# Fitting a minibinder to the strand and helices of a thioesterase

The binder covered an exposed β-strand and the neighbouring helices of acyl-coenzyme A thioesterase 13-like isoform X1 from Tarenaya hassleriana. All structures and changes in binding described here were computed rather than measured.

Target sequence: MEKGDKAIRTARKYLRDAAQGRGASHVESIFLHGLELVHVGRGIVLCHLRITDRVLDGEGNWSVGAIAAMIDTIGPVTTFTYDDGRPHATVDCNSSFLSTAKIHEEVEIEGKVVGRNGELKSAKVEIRRRGNGDLMATGRLWMAPLNINLTSKASEFLSKL

Starting binder sequence: MDIVFRSRRLPGDSSERSVELRKDGRVVLTLTAILTITRDDDGRRIVHANWTTIIEDEDEEVDEEAPLALILLLFDLLRKFNVSELFNFLVFS

The predicted pose of the binder on its target:
């Protein structure tokens, strides 16, 4: 219980610092700036983001690369809160990008742990337009704890999906 | 450190993209994606992506942010960002 609470506080601080341009890498500052934390709990993360000009593609849309990076950030952070503060890295992600958002539009990003297979954990990330709830993107990730050589087992397992 | 991007078209509306992070000529980290485009009933484009990450040399210390940078490169959106700024960040990390 205390480990779970510490993991949640650590994840909240990590995301808040990244959202404010502190403590996060410069790469994360490209797409996390201005992130608003709505809820961070065990195996669940809910955030809002207002789209700014720093993350637009050449057509004025929130870039798909930024969306993909968001998925790859929220998934492992959500798993961190689930797995008692053990960091994880993405081994495999399956994503669909249905639509995007324009500057100043707001989106909701939800990360949720949805399964496990041994040391591998699975999370789902859904991104929705706040105005009407339309699903904009989804990702399903399989993740492995850091410092564990699970690449061969993960590859074997994922090749059967 | 060096970054190598590769892309090739696959049958249909699919493509394979990969990004390798190299140190001293050895591949340290590879991120590969298959991108596929389909259309919904309204004719809107849906992009599907499946990407995987392979740590090629587990003994090498890799900046934990390298995968995020490679994701940005992999999705071909960096030509729509300022690629020089991102490459500068990767060099200085």

The fourth strand of the 93-residue binder paired with the target's strand from Val91 to Phe97, while its first helix lay against target residues including Gly65, Ala68 and Ala69. Each variant was made from and compared with the template, the best design up to that point.

## The paired strands

N50H with E58H was predicted to boost binding. On the binder's fourth strand, His50 kept a hydrogen bond to target Asp92 and traded another, to the Cys93 backbone, for packing against Asn94. An imidazole ring offers both polar atoms and a flat face, which may suit this site. In a binder loop, His58 still touched target Asn149 but lost the hydrogen bond. Neither replacement was tested alone, and both entered the template.

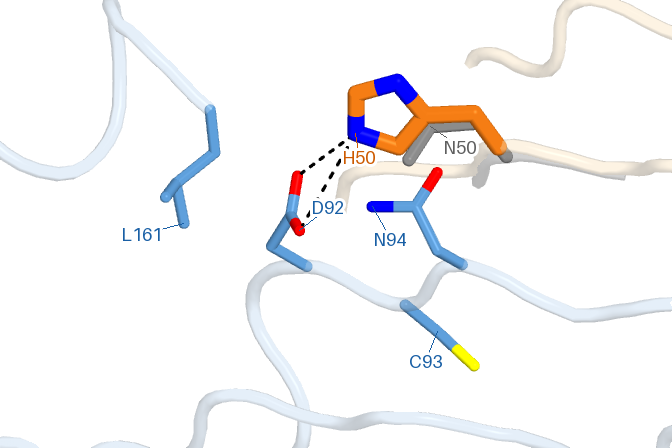
N50H beside target Asp92, Cys93 and Asn94, with the old side chain gray, the new one orange and target residues blue. In every panel, a dashed line is a polar contact in that particular model; only those that persist from model to model count as bonds in the text.

Combining H48N, H50Y, W51V and L86F diminished predicted binding. Binder Asn48 and Tyr50 preserved the hydrogen bonds at their positions. Val51 retained backbone pairing but lost tryptophan's packing against target Ala68, Cys93 and Ser95. In the binder's second helix, Phe86 lost leucine's contact with target Val27 and Ile30. The pose shifted, plausibly because so much nonpolar contact had gone.

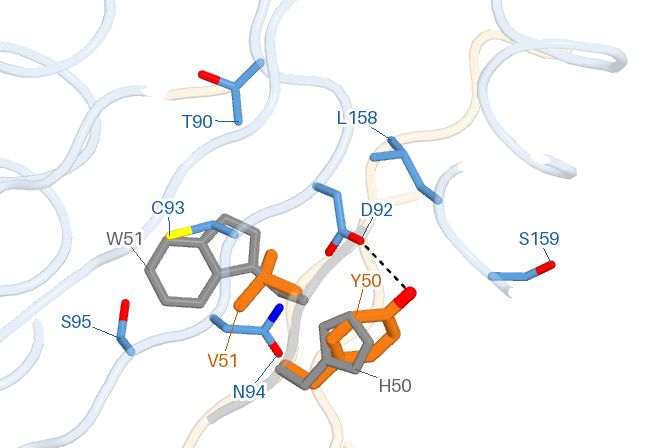
W51V and H50Y along target Asp92, Cys93, Asn94 and Ser95.

## The first helix and the strand beside it

R45M, E65W, L68V and L86V together left predicted binding about the same. Binder Leu68 had reached from the first helix to target Glu28, Phe31, Ala69 and Asp72, whereas the shorter valine met only Val27. Binder positions 65 and 86 disengaged, and strand position 45 stayed peripheral. New contacts in a shifted pose, including binder Trp51 and Leu70 against target Asp72, may have compensated. The template was kept.

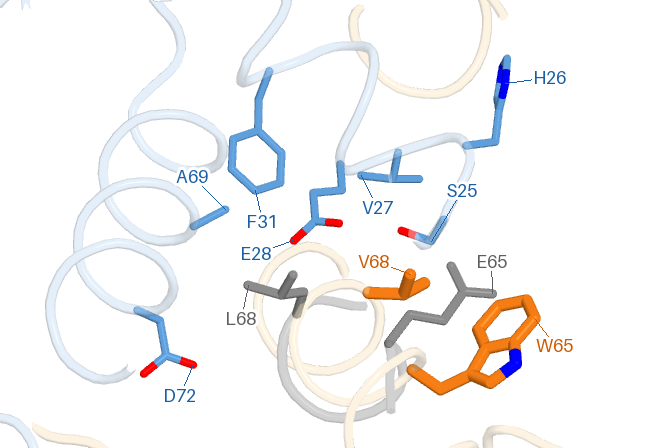
L68V and E65W near target Ser25, Val27, Phe31 and Ala69.

I46F with L72E was predicted to diminish binding sharply. Binder Ile46 had rested against target Leu98, and binder Leu72 against target Gly65. The variant could not be placed reliably, so its contacts were unknown. One possible cost was burying a carboxylate against glycine, which has no side chain to balance the charge.

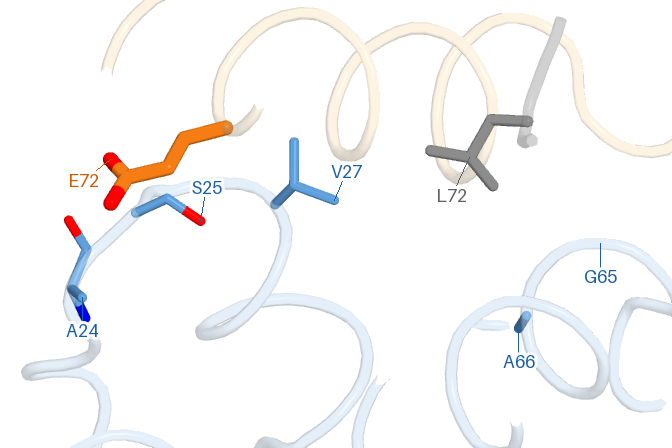
L72E near target Val27, Gly65 and Ala66, with the variant laid onto the template's pose.

Modelled binding also diminished with A49Y and L68K. Binder Lys68 formed a salt bridge with target Asp72 but left Phe31 and Ala69, while binder Tyr49 added packing against target Phe97. As the pose moved, binder Val47 lost its packing on that same ring, and binder Thr53 lost its backbone pairing with target Val91. The new contacts apparently did not repay the disturbance along the strand.

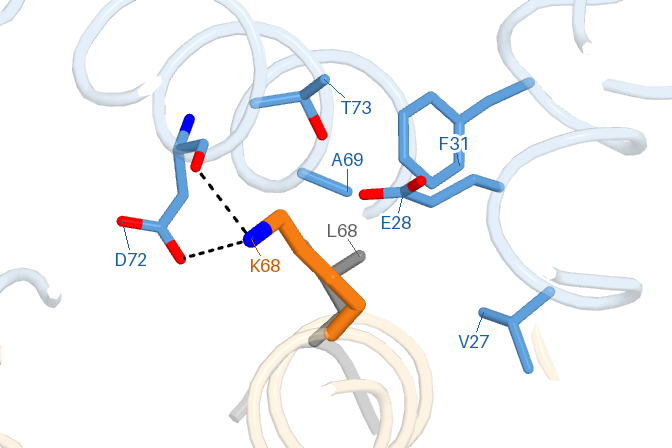
L68K among target Val27, Glu28, Asp72 and Thr73.

The variant carrying H50N and L72R was expected to diminish binding. The binder's restored Asn50 hydrogen-bonded to target Asn94 instead of Asp92. Binder Arg72 left target Gly65 and only grazed Val27 and Ile30 in an altered pose. Charge may suit position 72 poorly, although neither glutamate nor arginine was tried alone.

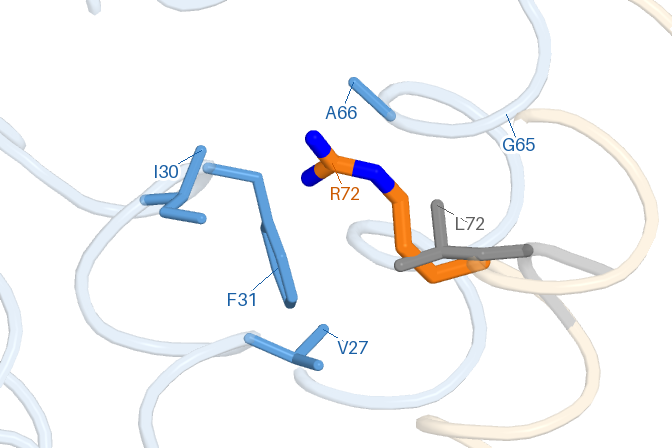
L72R near target Val27, Ile30 and Gly65.

Together, H50N, W51R, E65V and L77E greatly diminished predicted binding. No dependable pose emerged. In the template, Trp51 had lain against target Ala68, Cys93 and Ser95, and the binder's loop residue Leu77 against target Gly65. Putting charges at both packing sites was a plausible cause.

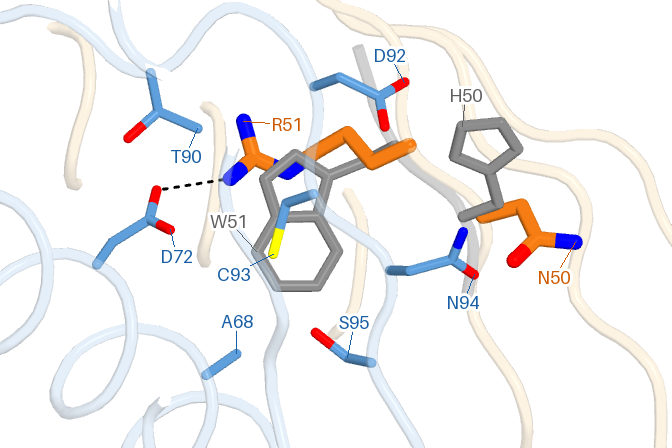
W51R and H50N with target Ala68, Asp72, Asp92, Cys93 and Ser95.

I71L alone made no appreciable difference to predicted binding. In the binder's first helix, leucine kept isoleucine's contact with target Asp72 but not with Ala68, and binder Leu86 lost touch with target Ile30. The site seemed to tolerate different branching at the same size. The template retained isoleucine.

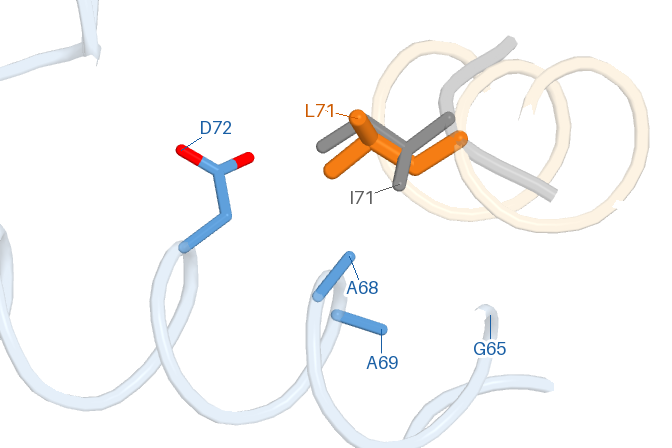
I71L facing target Ala68, Ala69 and Asp72.

## Around the target's helices

A boost in binding was predicted for E65S. In the binder's first helix, serine kept the hydrogen bond to target Ser25 while giving up glutamate's packing against Ser25 and Val27. Target Val27 now packed with binder Leu72 and formed a backbone hydrogen bond with binder Leu90, though some contacts elsewhere were lost. The shorter, uncharged side chain may have let the binder settle more comfortably here. Ser65 joined the template.

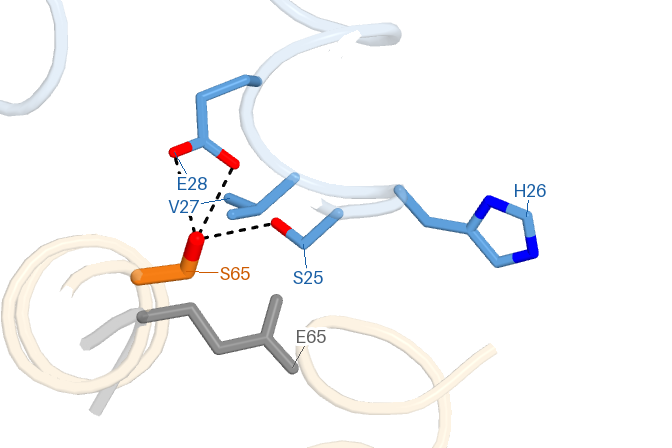
E65S beside target Ser25, His26, Val27 and Glu28.

R45D, E64Q, F75W and D76Y were predicted to diminish binding severely. Binder Phe75 had nestled among target Val64, Gly65, Ala68 and Phe97. The larger tryptophan instead met Val27, Gly65 and Ala66 on the target and hydrogen-bonded to its Ser63. Binder Tyr76 lost aspartate's hydrogen bonds to target Ser63 and Gly65, and binder Leu68 lost some packing as the pose changed. Since binder positions 45 and 64 had scarcely touched the target, the two bulky rings were the likelier causes.

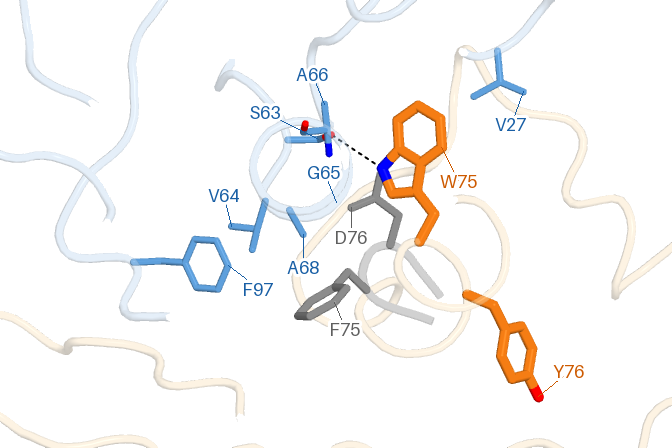
F75W and D76Y around target Ser63, Val64, Gly65 and Phe97.

With A49H, L68F, F89A and V91S, computed binding diminished. Binder His49 kept its backbone pairing, but in a shifted pose Phe68 left the target's helices for the stretch from Leu146 to Asn149. The ring may have fitted poorly where leucine had sat. In the binder's second helix, Ala89 lost the packing against target His26, and Ser91 lost a faint contact with target Ser25.

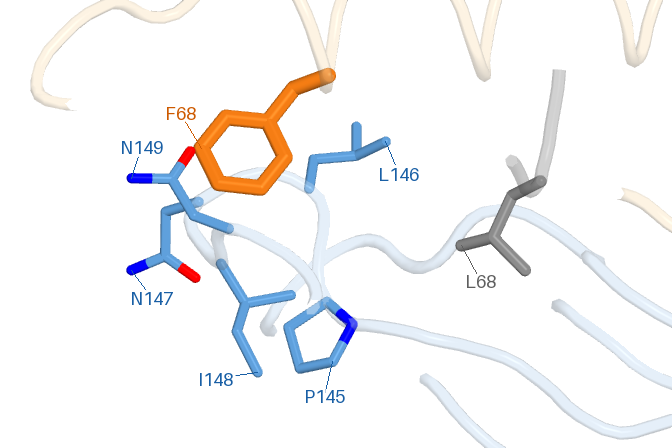
L68F near target Leu146, Asn147, Ile148 and Asn149, with the old binder laid onto the new pose.

The combination of L31R, L72Y, R79H and S93N was predicted to boost binding. From the binder's third strand, where leucine had made no lasting contact, Arg31 formed a salt bridge with target Asp72. Binder Tyr72 stayed on target Gly65 and exchanged Val27 and Ala69 for Phe31. Glycine leaves room for a flat ring, and phenylalanine offers an aromatic neighbour. Binder Trp51 gained packing against target Ile71 and Asp72, and a hydrogen bond replaced its packing on Ser95. The binder's loop residues His79 and Asn93 made little or no contact, so Arg31 and Tyr72 seemed the likelier contributors. All four were carried forward.

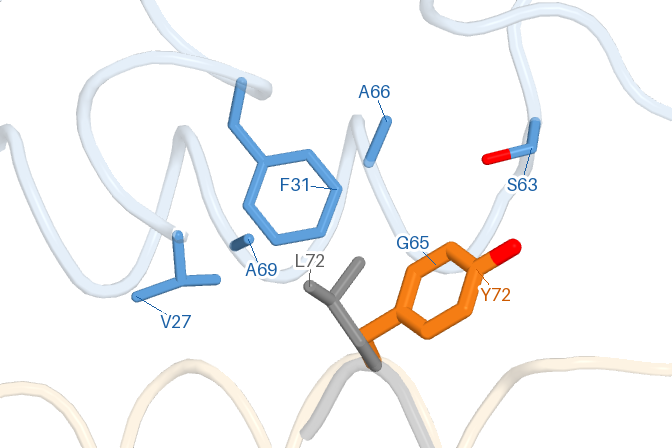
L72Y among target Val27, Phe31, Gly65 and Ala69.

## The periphery and the pairing strand

R9P with E85G diminished predicted binding. Neither binder position held a stable contact with the target before or after, so the contacts did not explain the result. Proline in the first strand and glycine in the second helix may have weakened the binder's fold.

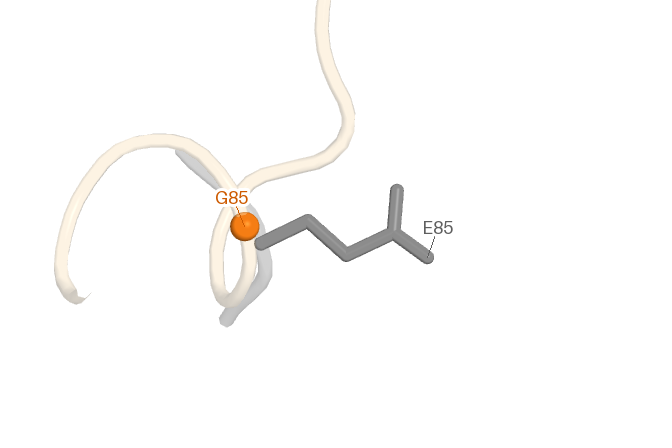
E85G, with no target residue close enough to be drawn.

Binding was predicted to diminish markedly with S18I, in the binder's second strand, and K80L, in a loop. Neither site engaged the target in either form, yet the pose moved. Binder Trp51 lost its packing on target Ile71 and its hydrogen bond to Ser95, and binder Leu68 left target Val27. Why these replacements moved the binder was unclear.

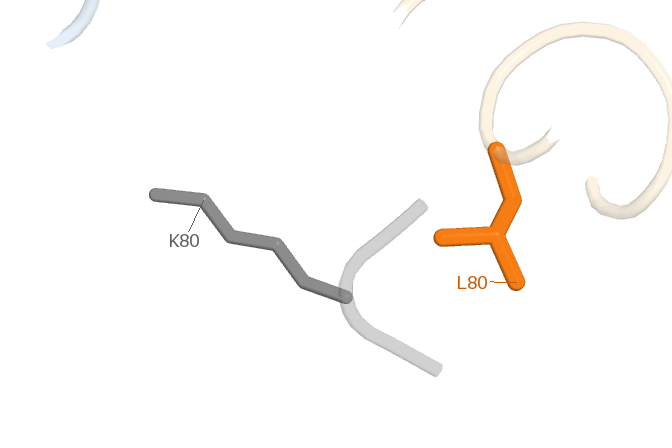
K80L, with the old binder laid onto the new pose and no target residue near enough to show.

For I46L with A49K, the prediction was greatly diminished binding. Binder Ile46 had packed against target Leu98, and binder Ala49 had paired with the backbone of target Ser95. The variant had no trustworthy pose. A long, charged lysine may have hindered strand pairing, but its effect could not be separated from that of I46L.

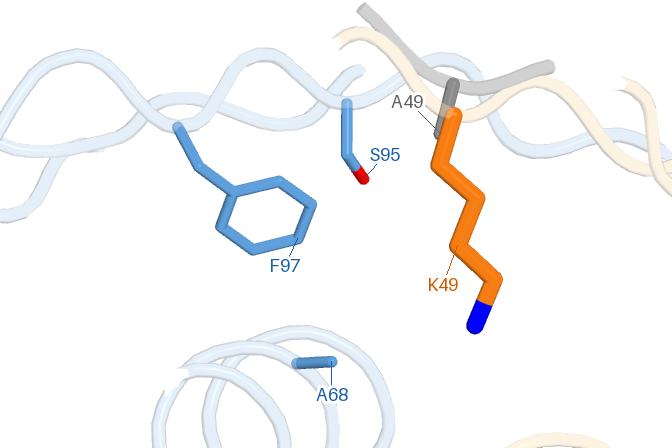
A49K near target Ala68, Ser95 and Phe97.

## The whole interface

The best design carried L31R, N50H, E58H, E65S, L72Y, R79H and S93N, which together were predicted to boost binding greatly over the start.

Final binder sequence: MDIVFRSRRLPGDSSERSVELRKDGRVVLTRTAILTITRDDDGRRIVHAHWTTIIEDHDEEVDESAPLALIYLLFDLLHKFNVSELFNFLVFN

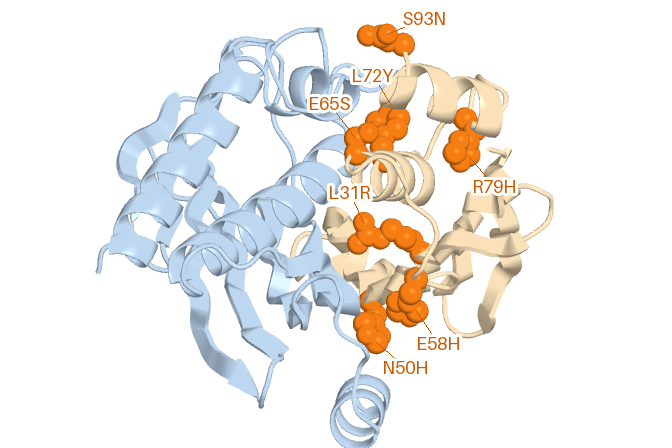
The final complex, with the target pale blue, the binder pale orange and side chains that differ from the start as orange spheres.

The predictions favored a binder strand paired to the target's through the backbones of Val47, Ala49, Trp51 and Thr53. Along it, they preferred isoleucine at 46 against target Leu98, a small residue at 49, a large aromatic at 51, and hydrogen-bonding side chains at 48 and 50 facing target Ser96 and Asp92.

Against the target's helices, they favored a small polar residue at binder position 65, aliphatic side chains at 68 and 71, tyrosine at 72 and phenylalanine at 75, with arginine at 31 reaching target Asp72.

They argued against charge at binder positions 51, 68, 72 and 77, extra bulk at 49, 75 and 76, and replacements likely to break strands or helices even away from the target. Most of these preferences were inferred from combined replacements, and E65S was the only predicted gain tested on its own.